The starting design, a 69-residue minibinder, laid two helices against a bacterial DUF362 domain-containing protein. Its first helix met a short helical stretch of the target, while its second ran past that stretch and across the neighbouring loops.

Target sequence: MKRRDFLKMAAGATAAVALGPVFTGSSVLFAEDGAALPPSVWVEGGEPDVMLKAALDAYGGMGRFVSQGDVVVVKPNIGWDRIPELAGNTNPDLVAGIVKACFEAGAKKVKVFDRTCANPLRCYASSLIEEKAADAGAEVTHISDDGFVEHPLPNGKVLKSWPLYREFLEANKVINVPIAKHHGMATVTLGLKNLMGIMGGTRGNLHENFAQKIIDITMHILPTLTIIDAYRTLMAHGPSGGNPDDVKLAKTLIMSPCTVTADVTALPLFGHTLDAIPYLKEAVARGLAKNDIAALQPKKIVLQ

Starting binder sequence: MNPLDILFSVIFKFLKAYGLSDRALNRFFDAYEVMYGRVTDGGDYEAIIELLRFVEKLIDEHDEDVRRN

The two are predicted to dock like this:
């Protein structure tokens, strides 16, 4: 075994744990007063705005992530022509709450967009995300084909470049806001999968060897903060859904500055472990988790 | 490779060779994801027929565009 192969194996599995936070640099986040920040936050039992505030407070507020004068992209899921009750798209009240929190933290501008799967005008309208985000002060736009730029992927194993949305790449901060839902092909749609909403090109070329290819791309565009909407969760027939009997009112929200940690934290919503989700296994193997997944201890907040 | 992955590969390669645009190929991919969930989650095999009809629609739209240009 070559030295290079050994170092890759050690770095992906156990070496970071043995060396601790000083070596890993920023594997552990700290509060303003020096206390360690939670790896993730799980809030349950509230309405979206109340759960959002509780999760943000556990991190010391949105000002932890958004600075005065920032241009912030808030990237929800607006993929389907579904009303909020059908849980195909991110909850519009949560999106509005996040937009408001960004402005309260001093954001200069908040942009909201997603590449839809169904008709864009209907998705933006039926989800109520366009209306609610715009009412909160966001610049809500549609993704246009001419807004994609070929982006290099120097650490990609299979892919060496991919078209990505310019306005996403140019943001000072990105808040990734997936809805937690069943997905027939990928098992679940969570934070990493939600980043497909800013990928251009022919996305069917990602189908073969999906776990490797999606990580090749997402490792180069990781967001500032991931907030997983699990207020209503689509439990079957994802990604599009359409049957209210498949929707569970879970009243849950998950937050982490590490997308992989957020996604792993959300797996119990579906009764899954990491082993069931190939693209998350690949993310962990490639060293994208900022936290020790084997010893993951989310801060749990039960409202009411 | 499961049978739905084989179905995807055959159709996707055919549509690419037929000359469909990236937009049309992405519409196929999104329709395939919907079909996949319906088949694997509840055995709704009619979803495969619906997908094949959608593929025919994409081919017809392409042929119409080529004929006009």
């Amino acid at each position: 075994m070559k030295r290079r192969d050994f170092l890759k194996m050690a770095a992906g599995a156990t070496a970071a744990v043995a060396l601790g936070p000083v070596f890993t640099g920023s594997s552990v986040l700290f509060a303003e007063d020096g206390a360690a920040l939670p790896p993730s936050v799980w809030v349950e039992g509230g309405e979206p705005d109340v759960m959002l505030k509780a999760a943000l407070d556990a991190y010391g507020g949105m000002g932890r992530f958004v600075s005065q004068g920032d241009v912030v992209v808030v990237k929800p899921n607006i993929g389907w022509d579904r009303i909020p009750e059908l849980a195909g798209n991110t909850n519009p009240d949560l999106v509005a709450g996040i937009v408001k929190a960004c402005f309260e933290a001093g954001a200069k501008k908040v942009k909201v967009f997603d590449r839809t799967c169904a008709n864009p005008l209907r998705c933006y309208a039926s989800s109520l995300i366009e209306e609610k985000a715009a009412d909160a002060g966001a610049e809500v736009t549609h993704i246009s084909d001419d807004g994609f730029v070929e982006h290099p992927l120097p650490n990609g194993k299979v892919l060496k470049s991919w078209p990505l949305y310019r306005e996403f790449l140019e943001a000072n901060k990105v808040i990734n806001v997936p809805i937690a839902k069943h997905h027939g092909m990928a098992t679940v749609t969570l934070g990493l999968k939600n980043l497909m909403g800013i990928m251009g090109g022919t996305r069917g070329n990602l189908h073969e060897n999906f776990a490797q290819k999606i990580i090749d791309i997402t490792m180069h565009i990781l967001p500032t903060l991931t907030i997983i909407d699990a207020y209503r969760t689509l439990m079957a027939h994802g990604p599009s859904g359409g049957n209210p009997d498949d929707v569970k009112l879970a009243k849950t929200l998950i937050m982490s500055p590490c997308t992989v940690t957020a996604d792993v934290t959300a797996l119990p919503l579906f009764g899954h472990t990491l082993d069931a989700i190939p693209y998350l296994k690949e993310a962990v193997a490639r060293g994208l988790a900022k936290n020790d997944i084997a010893a993951l201890q989310p801060k749990k907040i039960v409202l009411q | 490779m499961n049978p739905l992955d084989i179905l995807f590969s055959v159709i996707f390669k055919f549509l690419k060779a037929y000359g469909l645009s990236d937009r049309a190929l992405n519409r196929f991919f999104d329709a395939y994801e919907v079909m996949y969930g319906r088949v694997t989650d509840g055995g709704d095999y009619e979803a495969i027929i619906e997908l094949l009809r959608f593929v025919e629609k994409l081919i017809d739209e392409h042929d119409e565009d080529v004929r006009r240009n």

All structures and effects described here were computed, and none was measured. Each candidate was made from the template, meaning the best design up to that point, and compared with it.

The first candidate carried Phe8→Asn in helix 1, where the phenyl ring had rested against the target's Gly204 and His207. The complex was predicted to be looser than with the template, which was kept. No reliable pose emerged, but a small polar amide probably could not cover the flat surface that a glycine leaves exposed.

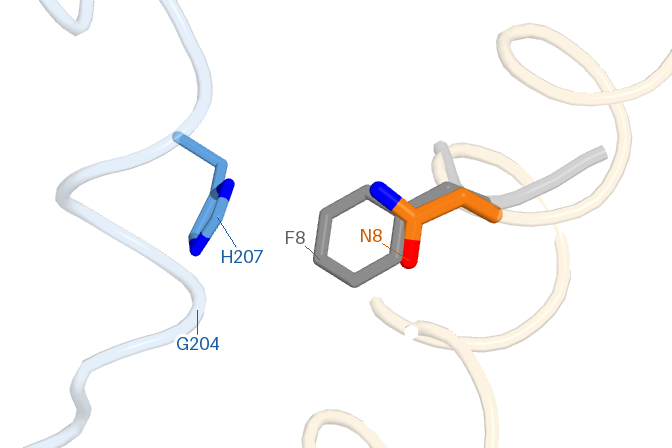
Phe8→Asn beside target Gly204 and His207, with the old side chain in gray, the new one in orange and target residues in blue. The close-ups each come from a single predicted structure, whose polar contacts are dashed; the text follows the consensus of the predictions, so the two can differ.

Asn26→Glu replaced a helix 2 residue that hydrogen-bonded to the target backbone at Gly201 and Arg203. The mutation sharply reduced predicted affinity and was dropped. The binder could not be placed with confidence. An amide both donates and accepts hydrogen bonds, so a longer carboxylate that only accepts them was plausibly a poor match for this backbone.

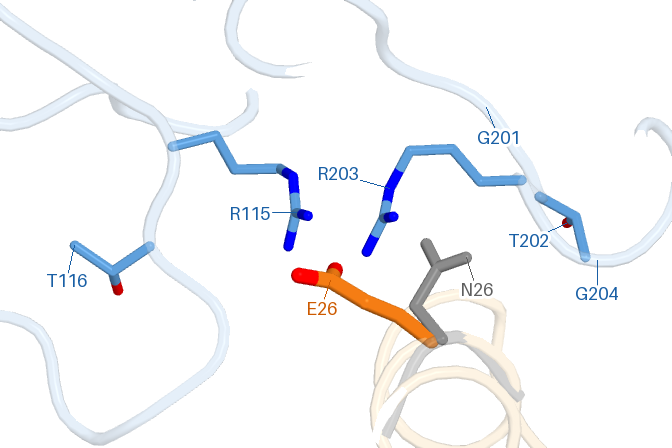
Asn26→Glu, laid onto the earlier design's pose, near target Arg115, Gly201 and Arg203.

Asp22→Glu lengthened a helix 2 side chain that had hydrogen-bonded to the target's Thr202. Modelled binding improved, and this candidate became the template. Glu22 lay against both Gly201 and Thr202, suggesting that the surface covered with an extra methylene outweighed the lost hydrogen bond.

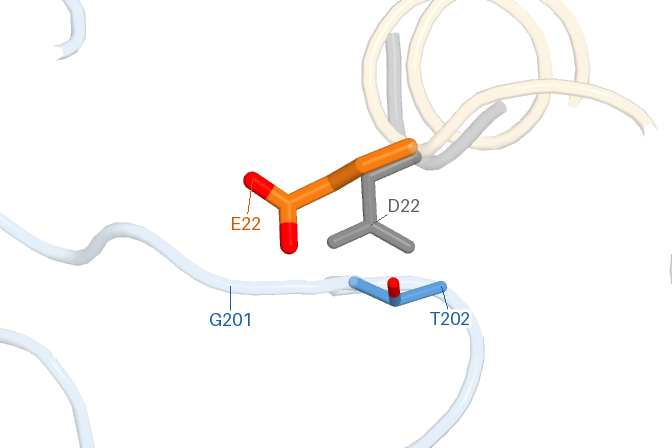
Asp22→Glu beside target Gly201 and Thr202.

Farther along helix 2, Asp41→Glu altered a residue that touched the target's His237 and hydrogen-bonded to its backbone. The predicted result was poorer binding, so Asp41 stayed. Glutamate still touched His237 but bonded to the target's His182 instead; the shorter acid may have been better spaced for the backbone interaction.

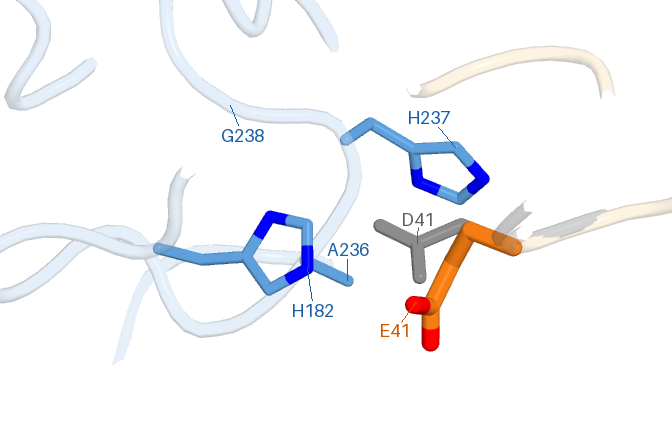
Asp41→Glu near target His182 and His237.

Val34→Tyr put a large ring on helix 2 where valine had met the target's Trp80. For binding, the mutation was computed to be detrimental, and it was discarded. Tyrosine lay against the target's Ser240 instead, perhaps because it was too bulky for the space beside the indole.

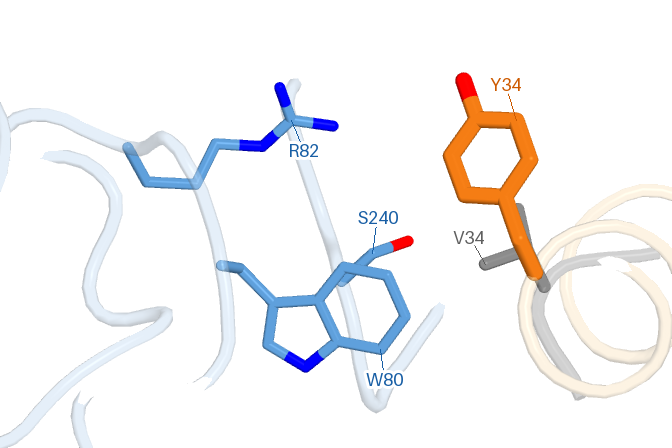
Val34→Tyr among target Trp80, Arg82 and Ser240.

Lys16→Gln + Gly42→Ser changed both helices. Lys16 had hydrogen-bonded to the target's Asn205, while Gly42 only grazed its His237. The predicted complex was tighter than with the template, and both mutations were carried forward. Gln16 scarcely reached Asn205, whereas Ser42 formed a hydrogen bond to His237. That bond may have helped, but neither mutation was tested alone.

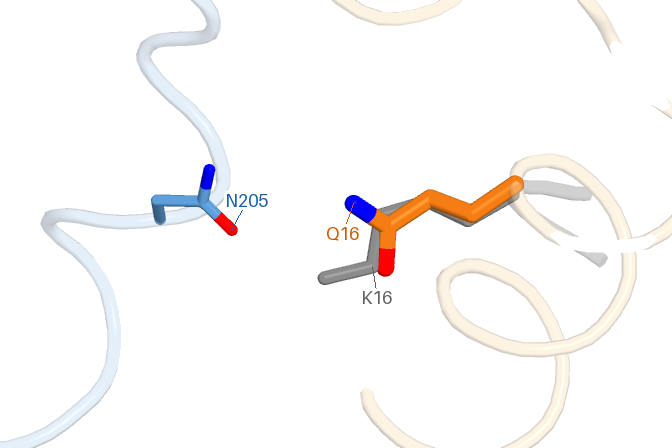
Lys16→Gln beside target Asn205.

Phe8→Thr + Glu22→Ser shortened two side chains, the first lying on the target's Gly204 and His207 and the second on its Gly201 and Thr202. The pair greatly reduced predicted affinity and was rejected. There was no dependable pose to inspect. Lost packing at either position could have contributed, consistent with the earlier single mutations.

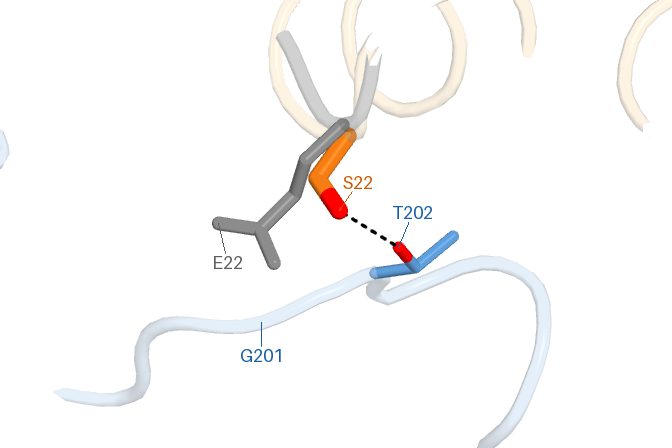
Glu22→Ser beside target Gly201 and Thr202.

Asp5→Glu + Ser42→Gly changed a helix 1 residue hydrogen-bonded to the target's His207 and a helix 2 residue bonded to its His237. Computed binding remained comparable, and the template stood. Both new residues barely reached their histidines, but the binder's Phe29 gained contact with target Met185 and His207, and its Asp41 with target His182. Either those gains compensated or the two hydrogen bonds were worth little.

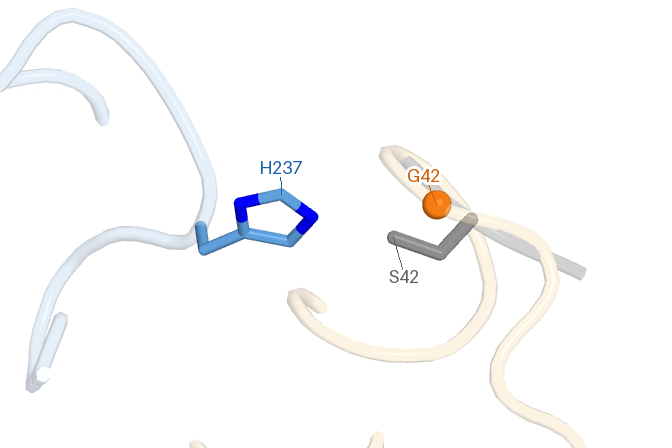
Ser42→Gly beside target His237.

Glu33→Arg reversed a charge in the middle of helix 2, where glutamate lay against the target's His183 and Met185. The prediction was poorer binding, and Glu33 was retained. Arginine kept the Met185 contact but brought positive charge close to the target's Lys193 and Arg203. Repulsion probably outweighed a new hydrogen bond from the binder's Glu22 to the backbone of target Thr202.

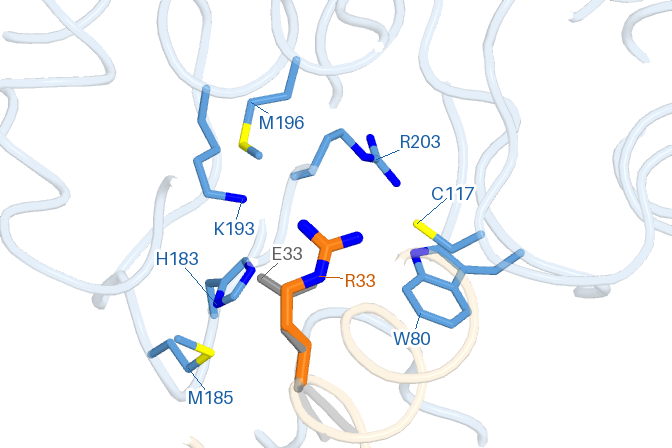
Glu33→Arg among target His183, Met185, Lys193 and Arg203.

Phe12→Val removed a helix 1 ring that covered the target's Thr202, Gly204 and Asn205. In terms of predicted binding it was highly detrimental, and it was not kept. The model offered no trustworthy placement, but a short, branched side chain presumably could not span this patch, despite being hydrophobic.

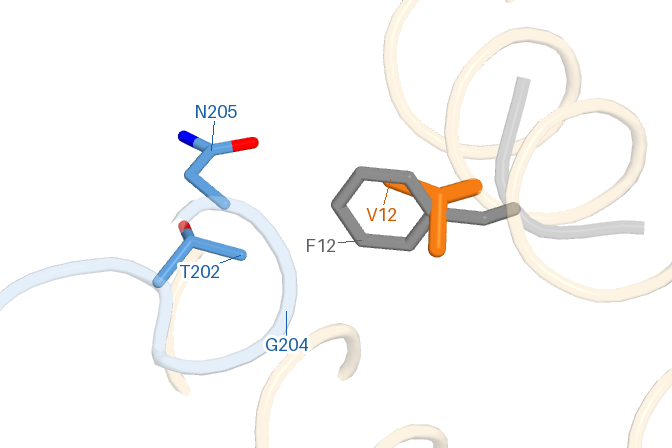
Phe12→Val beside target Thr202, Gly204 and Asn205.

Phe8→Ser exchanged the ring lying on the target's Gly204 and His207 for a small hydroxyl side chain. The complex was expected to be far looser than with the template, so Phe8 remained. The pose was again uncertain. Together with the asparagine and threonine candidates, this pointed to a need for a broad nonpolar face here.

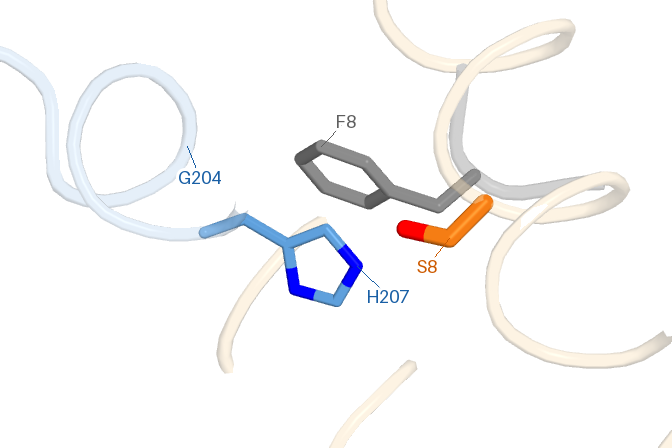
Phe8→Ser beside target Gly204 and His207.

Tyr36→Trp enlarged a helix 2 aromatic residue that rested on the target's Gly184 and Met185. The mutation was neutral for predicted affinity and was not adopted. Tryptophan kept both contacts, hydrogen-bonded to the Gly184 backbone and reached target His207, which the binder's Tyr32 ceased to touch. The gains and the loss may have cancelled.

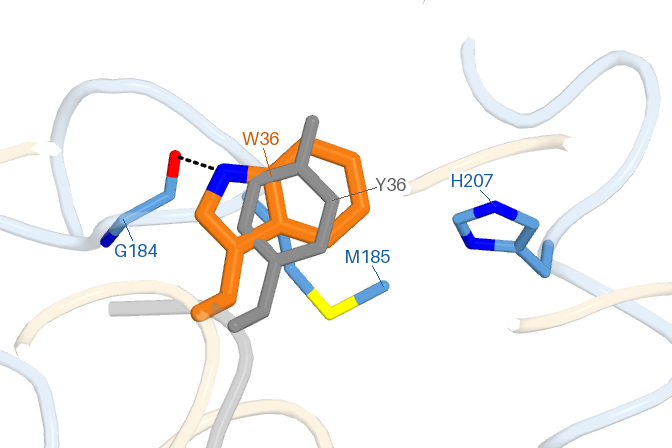
Tyr36→Trp near target Gly184, Met185 and His207.

Gly37→Ser added a side chain where helix 2 had only brushed the target's Gly184, His237 and Gly238. Predicted binding improved, and Ser37 entered the template. It sat against His237 and hydrogen-bonded to the Gly238 backbone, apparently filling a small gap with a group suited to the polar edge of the loop.

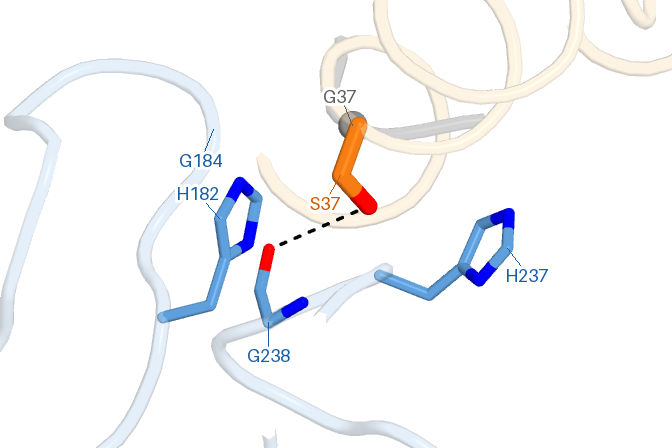
Gly37→Ser near target Gly184, His237 and Gly238.

Val34→Glu + Ser42→Gly altered the valine touching the target's Trp80 and the serine bonded to its His237. The computed outcome was much poorer binding, and both were discarded. Glu34 still touched Trp80 and hydrogen-bonded to target Ser240, while Gly42 hardly met His237; the binder's Asn26 also gained packing against target Arg203. These contacts did not readily explain so large a loss. Partly burying a charge may have been costly, but its effect was not isolated.

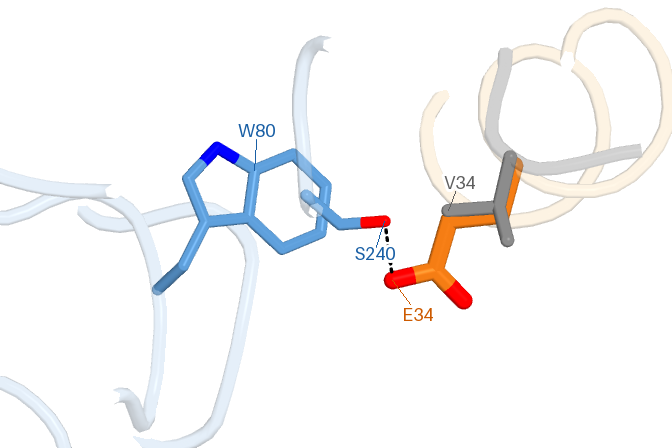
Val34→Glu beside target Trp80 and Ser240.

Phe29→Tyr added a hydroxyl to a helix 2 ring seated against the target's Met185, Arg203 and Gly204. For binding, the mutation was predicted to be beneficial, and it was carried forward. Tyrosine preserved those contacts while also touching and hydrogen-bonding to target His207, so the gain likely came from adding a polar bond at no cost in packing.

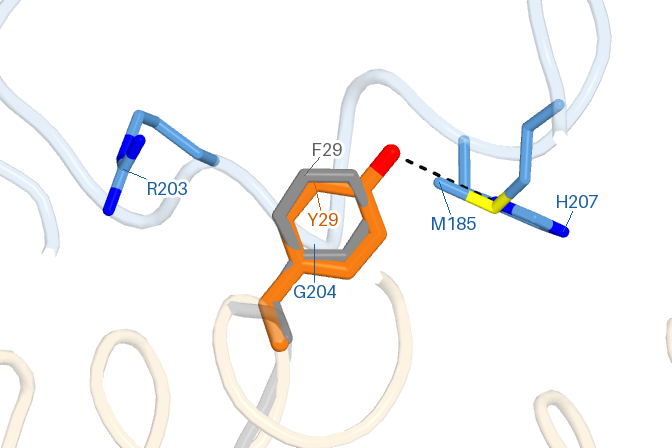
Phe29→Tyr among target Met185, Arg203, Gly204 and His207.

Gln16→Tyr replaced a helix 1 amide that, in this template, hydrogen-bonded to the target's Asn205. The modelled complex was looser, and Gln16 stayed. Tyr16 made only glancing contact with Asn205, and the bond between the binder's Tyr29 and target His207 also disappeared. Both losses may have contributed.

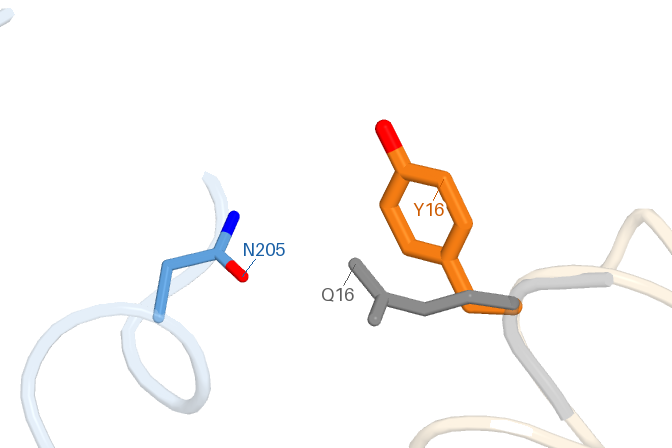
Gln16→Tyr beside target Asn205.

Glu22→Gln removed the charge from the side chain lying along the target's Gly201 and Thr202. The mutation left predicted affinity about the same, and the template was unchanged. Glutamine made the same contacts, while the binder's Asn26 gained packing against target Arg203 and its Tyr29 lost the bond to target His207. Length seemed to matter more than charge at position 22.

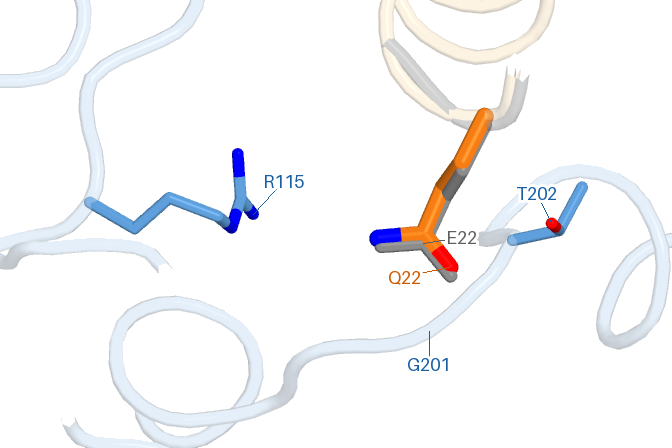
Glu22→Gln near target Arg115, Gly201 and Thr202.

The best design overall carried Lys16→Gln + Asp22→Glu + Phe29→Tyr + Gly37→Ser + Gly42→Ser. It was predicted to bind far better than the starting design, with a confidently modelled interface.

Final binder sequence: MNPLDILFSVIFKFLQAYGLSERALNRFYDAYEVMYSRVTDSGDYEAIIELLRFVEKLIDEHDEDVRRN

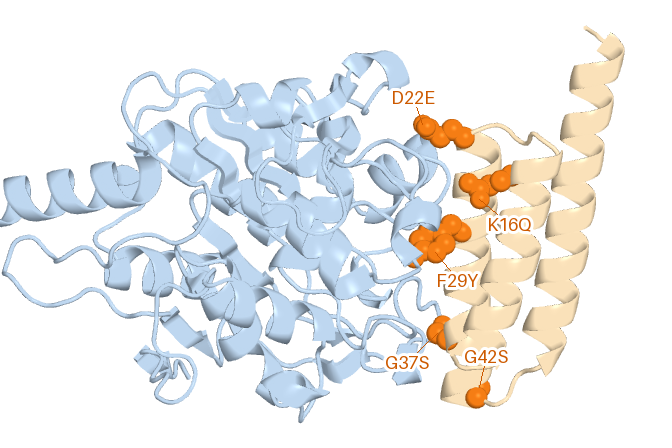
The whole final complex, with the target in pale blue, the binder in pale orange and side chains that differ from the start as orange spheres.

Against this target, the predictions favored broad aromatic side chains around its Gly204: phenylalanine at binder positions 8 and 12, and tyrosine at 29, whose hydroxyl could reach target His207. Nearby, they favored asparagine at binder position 26 to pair with the target backbone, and glutamate or glutamine at 22 to lie along target Gly201 and Thr202.

Farther along the binder, the preferred residues were an acid at 33, near the target's Lys193 and Arg203, a compact hydrophobe at 34 against its Trp80, and either tyrosine or tryptophan at 36 over its Met185. The target's His237 loop suited short hydrogen-bonding side chains, namely the binder's Ser37 and Asp41. The case for Ser42 was less certain, as was that for Gln16 over lysine, because those changes were never made singly.

The predictions disfavored small replacements for the helix 1 phenylalanines, glutamate at binder positions 26 and 41, positive charge at 33, tyrosine at 16 or 34, and possibly an acid at 34. The single mutations that improved modelled binding were all modest additions that extended a residue's reach toward target surface already close by.